User: Which surface does this minibinder cover on its target, a NIPSNAP protein from Roseobacteraceae?

Target: MMILEIRHYTLKPGRREAFVEFFEKHNRAALRDAGMLVFGPLRDLENPDKVHWMRAFSSLEERDRIKDSFYGEAVWNDQIEPIAMPMIAHYEAELVETTSGFESFDCSKSL

Starting binder: SRRERILAMLQRNFRDFLARIGAEVSEADAQDFYPLLADLFDAYARRDMSPEEARRHDRRAERLGHQFFGDDEELREAFANFILFVNFILD

Folding the sequences together gives this model.
């Protein structure tokens, strides 16, 4: 079983699609390179300013280790934070544990 | 300890932030900010921060923004974005 962070961002007005593009091109790869399993970004269908995404970790201890390392690195501080954070007006997050069957979700398949 | 390492990192990030925006904050003023960083770290480590506690920390951050930057709205907003970053990485 894994630890899953579910994150909900409200972007500043007019910034959502720029944020989605940056996330897809740069942020997601940097998170994955740091050792995170990343799902998203996901557009909210009712609020045009909202985006959701998730990341998973093998344990709370690994979550602390990976996040502490990632946010101390030059890729975050110099390349990602200056571009992404100014687009975000507000965020919320939930920290949950997965149940059986989550690991069988195949994000590579088209619907 | 992890606490000491992360708080030191956040303090360095604050100094880098000030340099980036070209602002000056005295060490005495910076020392008024560091307890907020410690309280935020401890709150996220407990994983039990209520919405009311979060609002109290937001008000503390807003007061510090006025203390550091007065009526400069652009610098206060930059500081609010830095606070969002702190919450973002601790959460």
């Amino acid at each position: 079983m894994m630890i899953l962070e579910i994150r909900h961002y409200t972007l500043k007005p007019g910034r959502r699609e720029a944020f989605v593009e940056f996330f897809e091109k740069h942020n997601r790869a940097a998170l994955r390179d740091a050792g995170m399993l990343v799902f998203g970004p996901l557009r909210d269908l009712e609020n045009p300013d909202k985006v959701h995404w998730m990341r998973a970790f093998s344990s709370l201890e690994e979550r602390d280790r990976i996040k502490d390392s990632f946010y101390g690195e030059a890729v975050w501080n110099d390349q990602i934070e200056p571009i992404a954070m100014p687009m975000i007006a507000h965020y919320e997050a939930e920290l949950v544990e997965t149940t059986s069957g989550f690991e069988s979700f195949d994000c590579s398949k088209s619907l | 300890s992890r606490r000491e390492r992360i708080l030191a990192m956040l303090q360095r990030n604050f100094r880098d932030f000030l340099a980036r925006i070209g602002a000056e904050v005295s060490e005495a003023d910076a020392q008024d900010f560091y307890p907020l960083l410690a309280d935020l770290f401890d709150a996220y480590a407990r994983r039990d921060m209520s919405p009311e506690e979060a609002r109290r920390h937001d008000r503390r951050a807003e007061r510090l923004g006025h203390q550091f930057f007065g009526d400069d709205e652009e610098l206060r907003e930059a500081f609010a974005n830095f606070i969002l970053f702190v919450n973002f990485i601790l959460d």

Expert: It covers a helical stretch of the target and the neighbouring strands. The binder's first helix faces the target's acidic Asp64, Asp68 and Glu81, while its fourth lies against a largely hydrophobic patch that includes Tyr71, Trp76, Met85 and Tyr91. All structures and binding outcomes here are computed rather than measured.

User: Predict the consequence of threonine in place of the binder's Met9 for target engagement.

Expert: Probably no change in engagement. Met9, in the first helix, only grazes the target's Asp68, Tyr71 and Gly72, and threonine just brushes Gly72, so there seems little to lose. The starting binder remains the working design, the best so far and the basis for the next mutation.

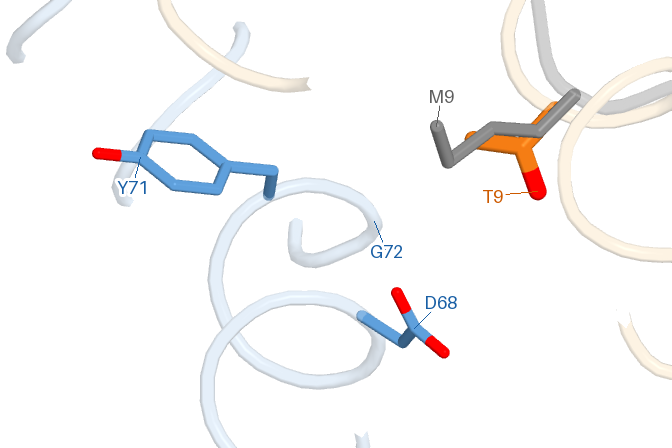
Threonine in place of Met9 near target Asp68, Tyr71 and Gly72, with the old side chain gray, the new one orange and target residues blue. Dashes in these pictures mark polar contacts in a single prediction; the text goes by what most predictions agree on, which may be fewer bonds.

User: Is asparagine in place of the binder's Ile6 tolerated without loss of affinity?

Expert: No, predicted affinity falls. Ile6 rests against the target's Asp68 from the first helix, and a polar amide may pack there less well. The design has no reliable pose to confirm this. Ile6 stays.

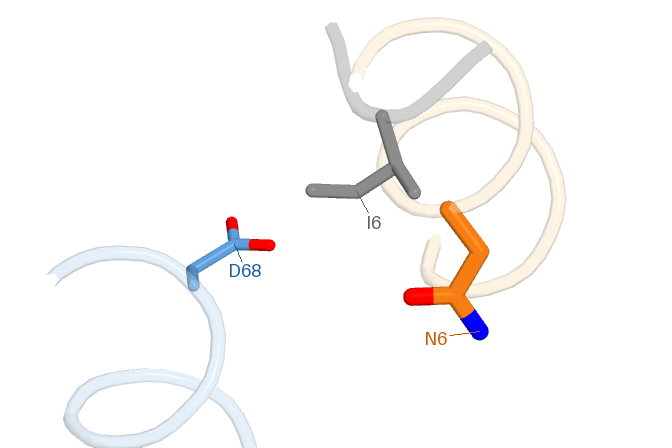
Asparagine in place of Ile6, beside target Asp68.

User: Evaluate the effect of tyrosine in place of that same Ile6 on affinity.

Expert: There is no discernible effect on predicted affinity. Tyrosine still packs against target Asp68 and adds hydrogen bonds to its side chain and backbone. Elsewhere, binder Asn13, Arg20 and Phe85 gain contacts with target Asn77, Pro82 and Met85, respectively. Why these additions bring no benefit is unclear, and the working design is unchanged.

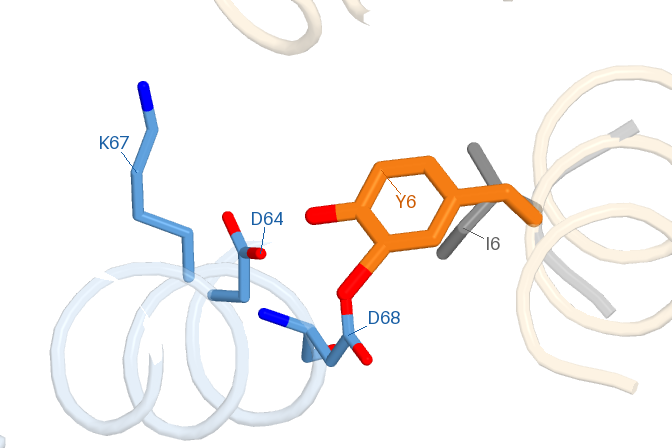
Tyrosine in place of Ile6, with target Asp64, Lys67 and Asp68.

User: What does leucine in place of the binder's Arg2 mean for target engagement?

Expert: Engagement is predicted to weaken. Arg2, at the start of the first helix, lies against target Asp64 and forms salt bridges with both Asp64 and Asp68. The leucine design's pose is uncertain, but an uncharged side chain cannot make those bridges, which likely explains the decline. Arg2 stays.

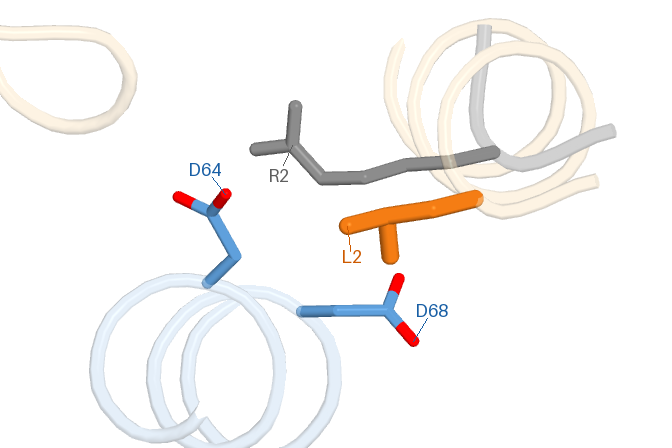
Leucine in place of Arg2, with target Asp64 and Asp68.

User: Does the binder tolerate arginine in place of Leu84?

Expert: No, it is expected to lose affinity. Leu84, in the fourth helix, nestles against the target's Met85, Ile88 and Tyr91. No dependable pose emerges with arginine, whose length and charge probably suit this hydrophobic patch poorly. Leucine is kept.

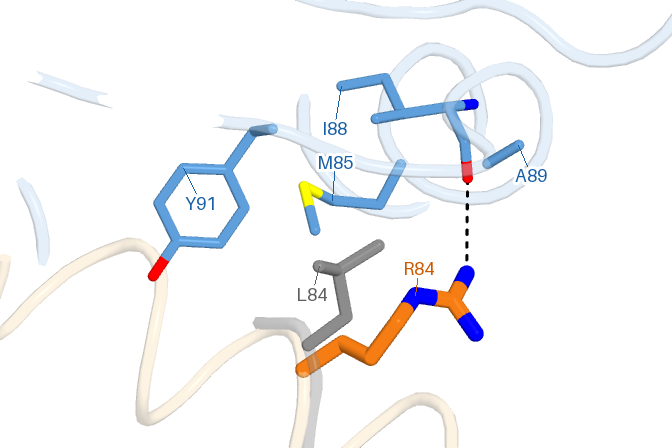
Arginine in place of Leu84, with target Met85, Ile88, Ala89 and Tyr91.

User: How does alanine in place of the binder's Phe88 affect affinity?

Expert: Computed affinity decreases. Phe88, also in the fourth helix, sets its ring among the target's Tyr9, Tyr71, Trp76 and Met85 and makes a backbone hydrogen bond to Arg7. Alanine's methyl group presumably leaves much of that space empty, though this design cannot be placed with confidence. The mutation is dropped.

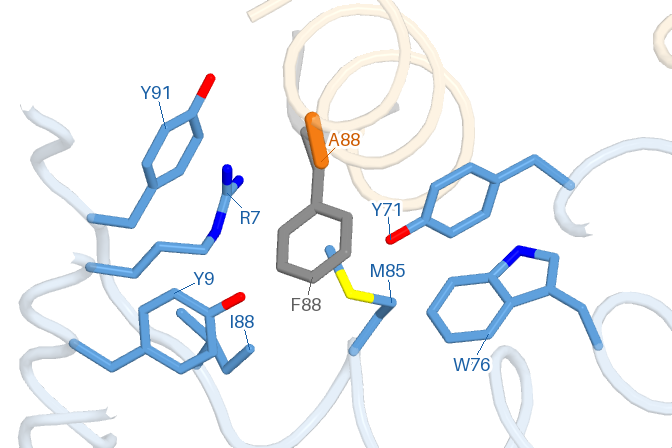
Alanine in place of Phe88, with target residues including Arg7, Tyr9, Tyr71, Trp76 and Met85.

User: Predict how phenylalanine in place of the binder's Met9 changes engagement.

Expert: Much weaker engagement is predicted. Flexible methionine makes only glancing contact with target Asp68, Tyr71 and Gly72. Since the smaller threonine is tolerated, a rigid ring may be too bulky so close to the target's helix, but there is no trustworthy pose to show a clash. Met9 stays.

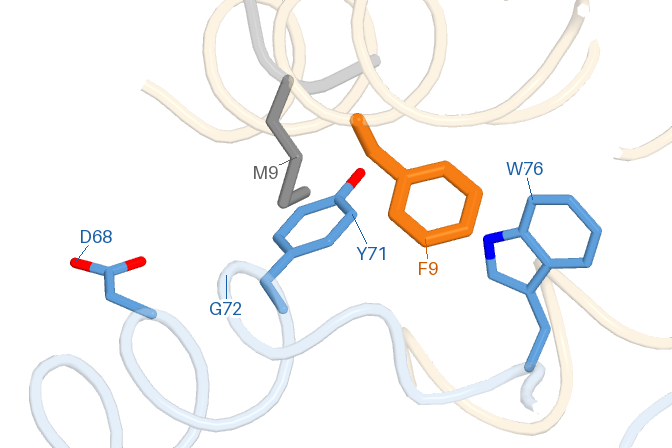
Phenylalanine in place of Met9, with target Asp68, Tyr71, Gly72 and Trp76.

User: Is isoleucine in place of the binder's Phe88 tolerated?

Expert: Yes, and predicted affinity even improves greatly. Isoleucine keeps the backbone hydrogen bond to target Arg7 and the contact with Met85, while exchanging Tyr9, Tyr71 and Trp76 for Tyr91. Along the binder's first helix, Met9 now packs against target Gly72, Asn13 hydrogen-bonds to target Asn77, and Arg20 meets target Pro82. Binder Leu84 loses its contact with target Met85, and binder Asp91 its backbone hydrogen bond to target Lys67.

A medium-sized hydrophobic side chain may let both helices settle better than the ring does, while filling space that alanine cannot. This becomes the working design.

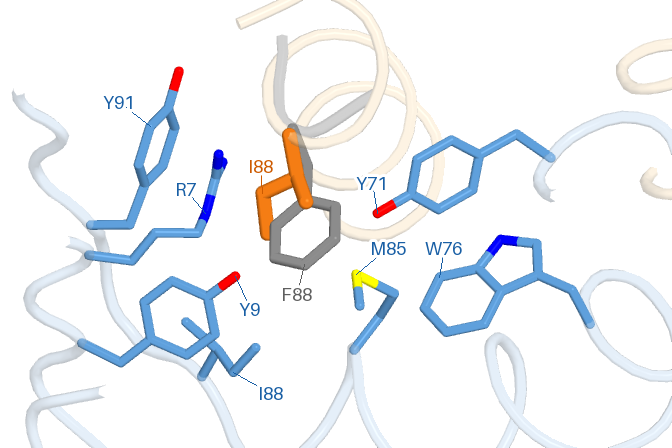
Isoleucine in place of Phe88, with target residues including Arg7, Tyr9, Met85 and Tyr91.

User: What happens to engagement with phenylalanine in place of the binder's Leu84?

Expert: It is predicted to weaken sharply. In the working design, Leu84 sits against the target's Ile88 and Tyr91. Phenylalanine is hydrophobic too, so size or shape is the likelier problem, although its pose is unresolved. Leu84 stays.

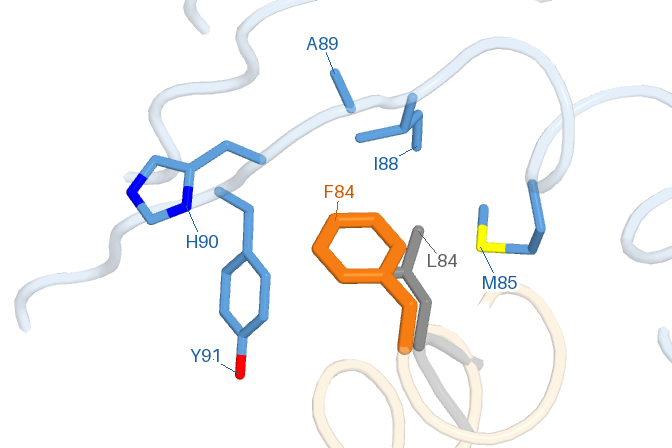
Phenylalanine in place of Leu84, with target residues including Met85, Ile88 and Tyr91.

User: Evaluate the effect of glycine in place of the binder's Phe85.

Expert: Predicted affinity increases. Phe85 reaches from the fourth helix to the target's Trp76, Glu81 and Met85, whereas glycine only skims Trp76 and Met85. The gains lie elsewhere: binder Asn13 hydrogen-bonds to the backbone of target Tyr71 and packs against Asn77, and binder Asn81 meets target Pro86. Binder Asp91 gives up a backbone hydrogen bond to target Arg63.

Glycine usually costs a helix some stability, but removing the ring may let neighbouring residues approach the target. The working design now carries Gly85 and Ile88.

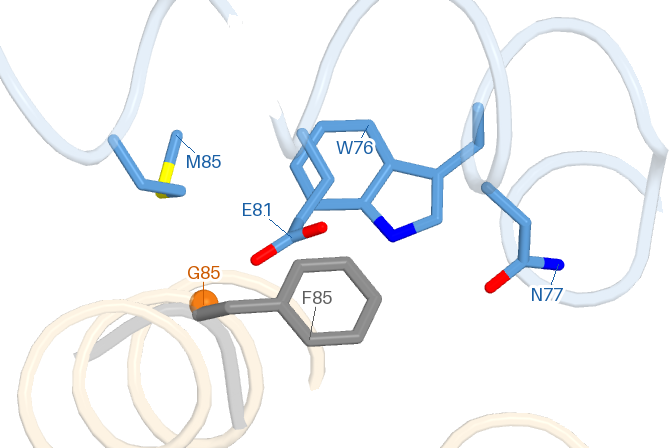
Glycine in place of Phe85, with target Trp76, Asn77, Glu81 and Met85.

User: Predict the consequence of histidine in place of the binder's Arg12.

Expert: Engagement is expected to stay about the same. Neither residue makes a lasting contact with the target from this first-helix position, which probably explains the indifference. The working design keeps Arg12.

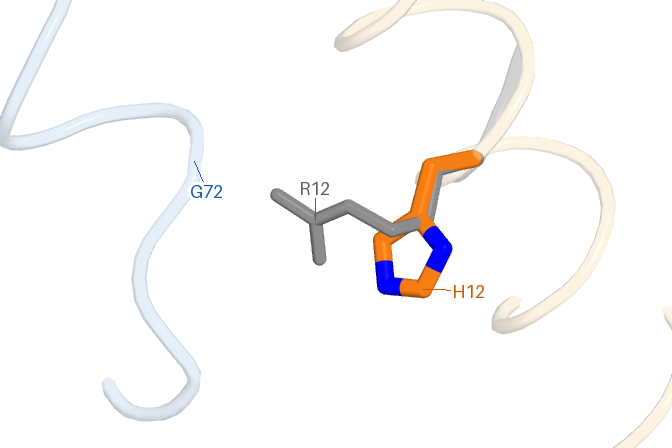
Histidine in place of Arg12, with target Gly72.

User: Can the binder take histidine in place of Asp16 without losing affinity?

Expert: Yes, and its computed affinity rises. Asp16, in the first helix, scarcely reaches target Asn77. Histidine packs against both Asn77 and Asp78 and hydrogen-bonds to Asp78, and it also removes a negative charge near that acidic residue. These changes apparently outweigh two losses at target Asn77: packing by binder Asn13, and a hydrogen bond from binder Arg20 to its backbone. His16 joins the working design.

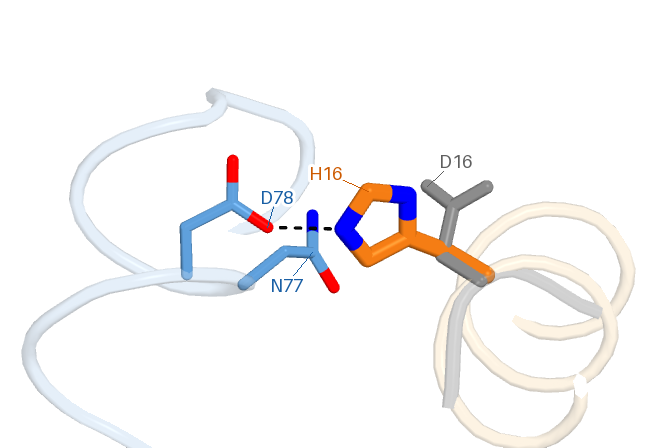
Histidine in place of Asp16, with target Asn77 and Asp78.

User: What effect does tryptophan in place of the binder's Leu84 have on affinity?

Expert: Modelled affinity decreases. In the current working design, leucine touches the target's Met85, Ile88 and Tyr91. Tryptophan keeps the last two but trades Met85 for His90. Binder Glu77 also loses its salt bridge with target Lys12, and binder Asn87 its packing against target Tyr91, suggesting that the large ring shifts the fourth helix. Leu84 stays.

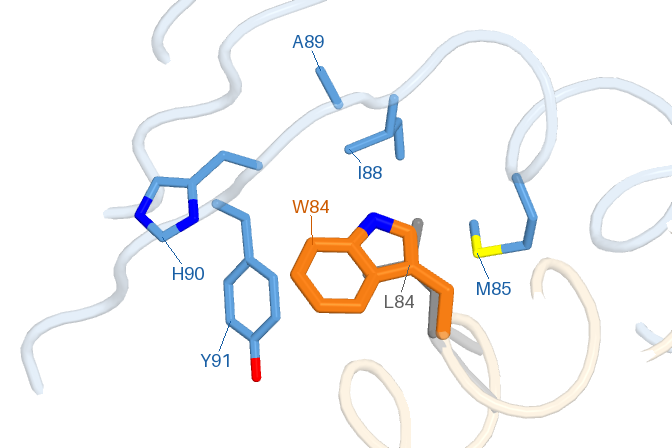
Tryptophan in place of Leu84, with target residues including Met85, Ile88, His90 and Tyr91.

User: How should engagement respond to phenylalanine in place of the binder's Asn81?

Expert: The prediction is far weaker engagement. Asn81, in the fourth helix, lies against the target's Met85 and Pro86. There may be no room for an aromatic ring there, though without a credible pose that remains an inference. The mutation is set aside.

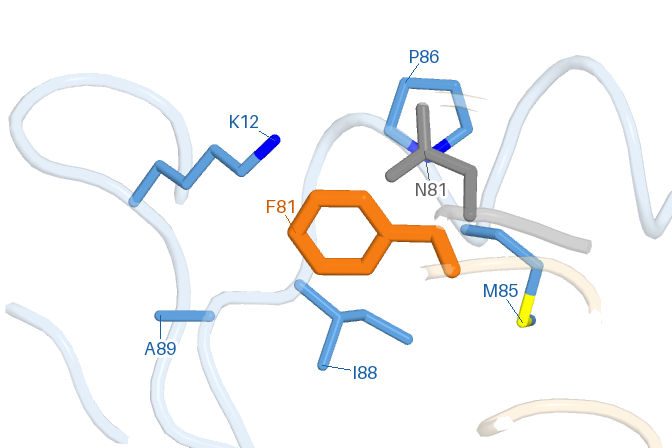
Phenylalanine in place of Asn81, laid onto the working design's pose, with target residues including Lys12, Met85 and Pro86.

User: Is aspartate in place of that same Asn81 tolerated?

Expert: Yes, with predicted affinity essentially unchanged. Similar in size to asparagine, aspartate preserves the contacts with target Met85 and Pro86. It forms a salt bridge with target Lys12 as binder Glu77 loses its own, so one bridge seems simply to replace the other. Asn81 stays.

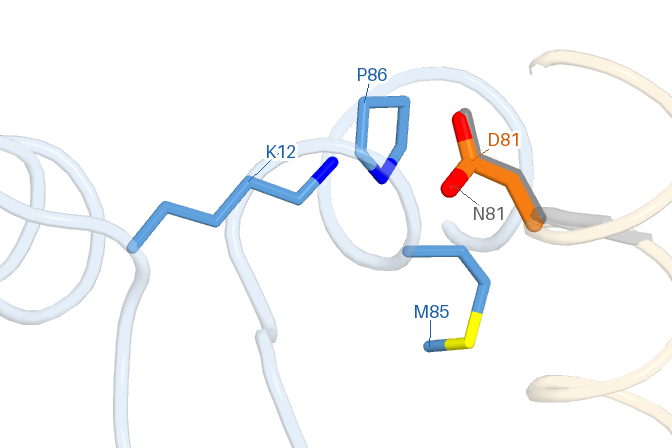
Aspartate in place of Asn81, with target Lys12, Met85 and Pro86.

User: Evaluate phenylalanine in place of the binder's Ile88, restoring the starting residue.

Expert: Predicted affinity decreases. The ring keeps isoleucine's contacts with target Met85 and Tyr91 and adds the target's Tyr9 and Ile88. However, binder residues 88 and 91 both lose their backbone hydrogen bonds to target Arg7, and binder Tyr44 loses its hydrogen bond to target Tyr91. The extra bulk appears to disturb these polar anchors, so isoleucine is kept.

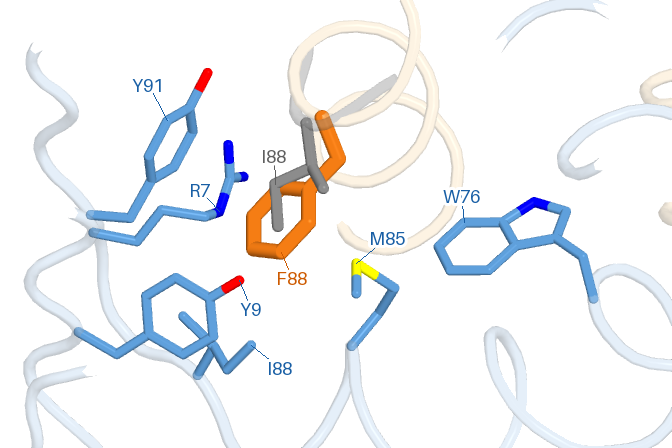
Phenylalanine in place of the binder's Ile88, with target residues including Arg7, Tyr9, Met85 and Tyr91.

User: Which design is best overall?

Expert: The design with histidine in place of Asp16, glycine in place of Phe85 and isoleucine in place of Phe88. It is predicted to bind far better than the start, and its interface is modelled with confidence.

Final binder: SRRERILAMLQRNFRHFLARIGAEVSEADAQDFYPLLADLFDAYARRDMSPEEARRHDRRAERLGHQFFGDDEELREAFANFILGVNIILD

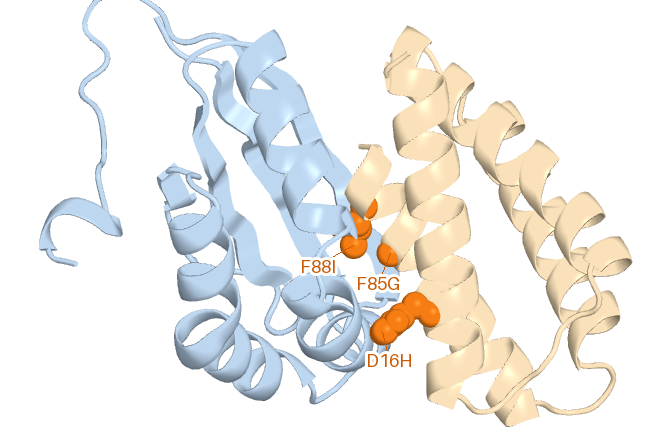
The whole final complex, with the target pale blue, the binder pale orange and the side chains that differ from the start as orange spheres.

User: What does this target want from a binder?

Expert: Along the binder's first helix, the predictions favor partners for the target's acidic residues: arginine at 2 for Asp64 and Asp68, and histidine at 16 for Asp78. Position 6 accepts isoleucine or tyrosine, and position 9 methionine or threonine.

Along the fourth helix, they favor moderate aliphatic side chains, leucine at 84 and isoleucine at 88, against target Met85 and Tyr91. Glycine is preferred to phenylalanine at 85, and a compact asparagine or aspartate suits 81. The modelled interface also includes hydrogen bonds from the binder's C-terminal end to target Arg7 and Tyr91, which seem worth preserving.

The predictions disfavor leucine at 2, asparagine at 6, arginine at 84 and alanine at 88. Above all, they warn against assuming that a hydrophobic surface wants large rings: phenylalanine at 9, 81, 84, 85 or 88, like tryptophan at 84, fares worse than the smaller residue the final design carries there.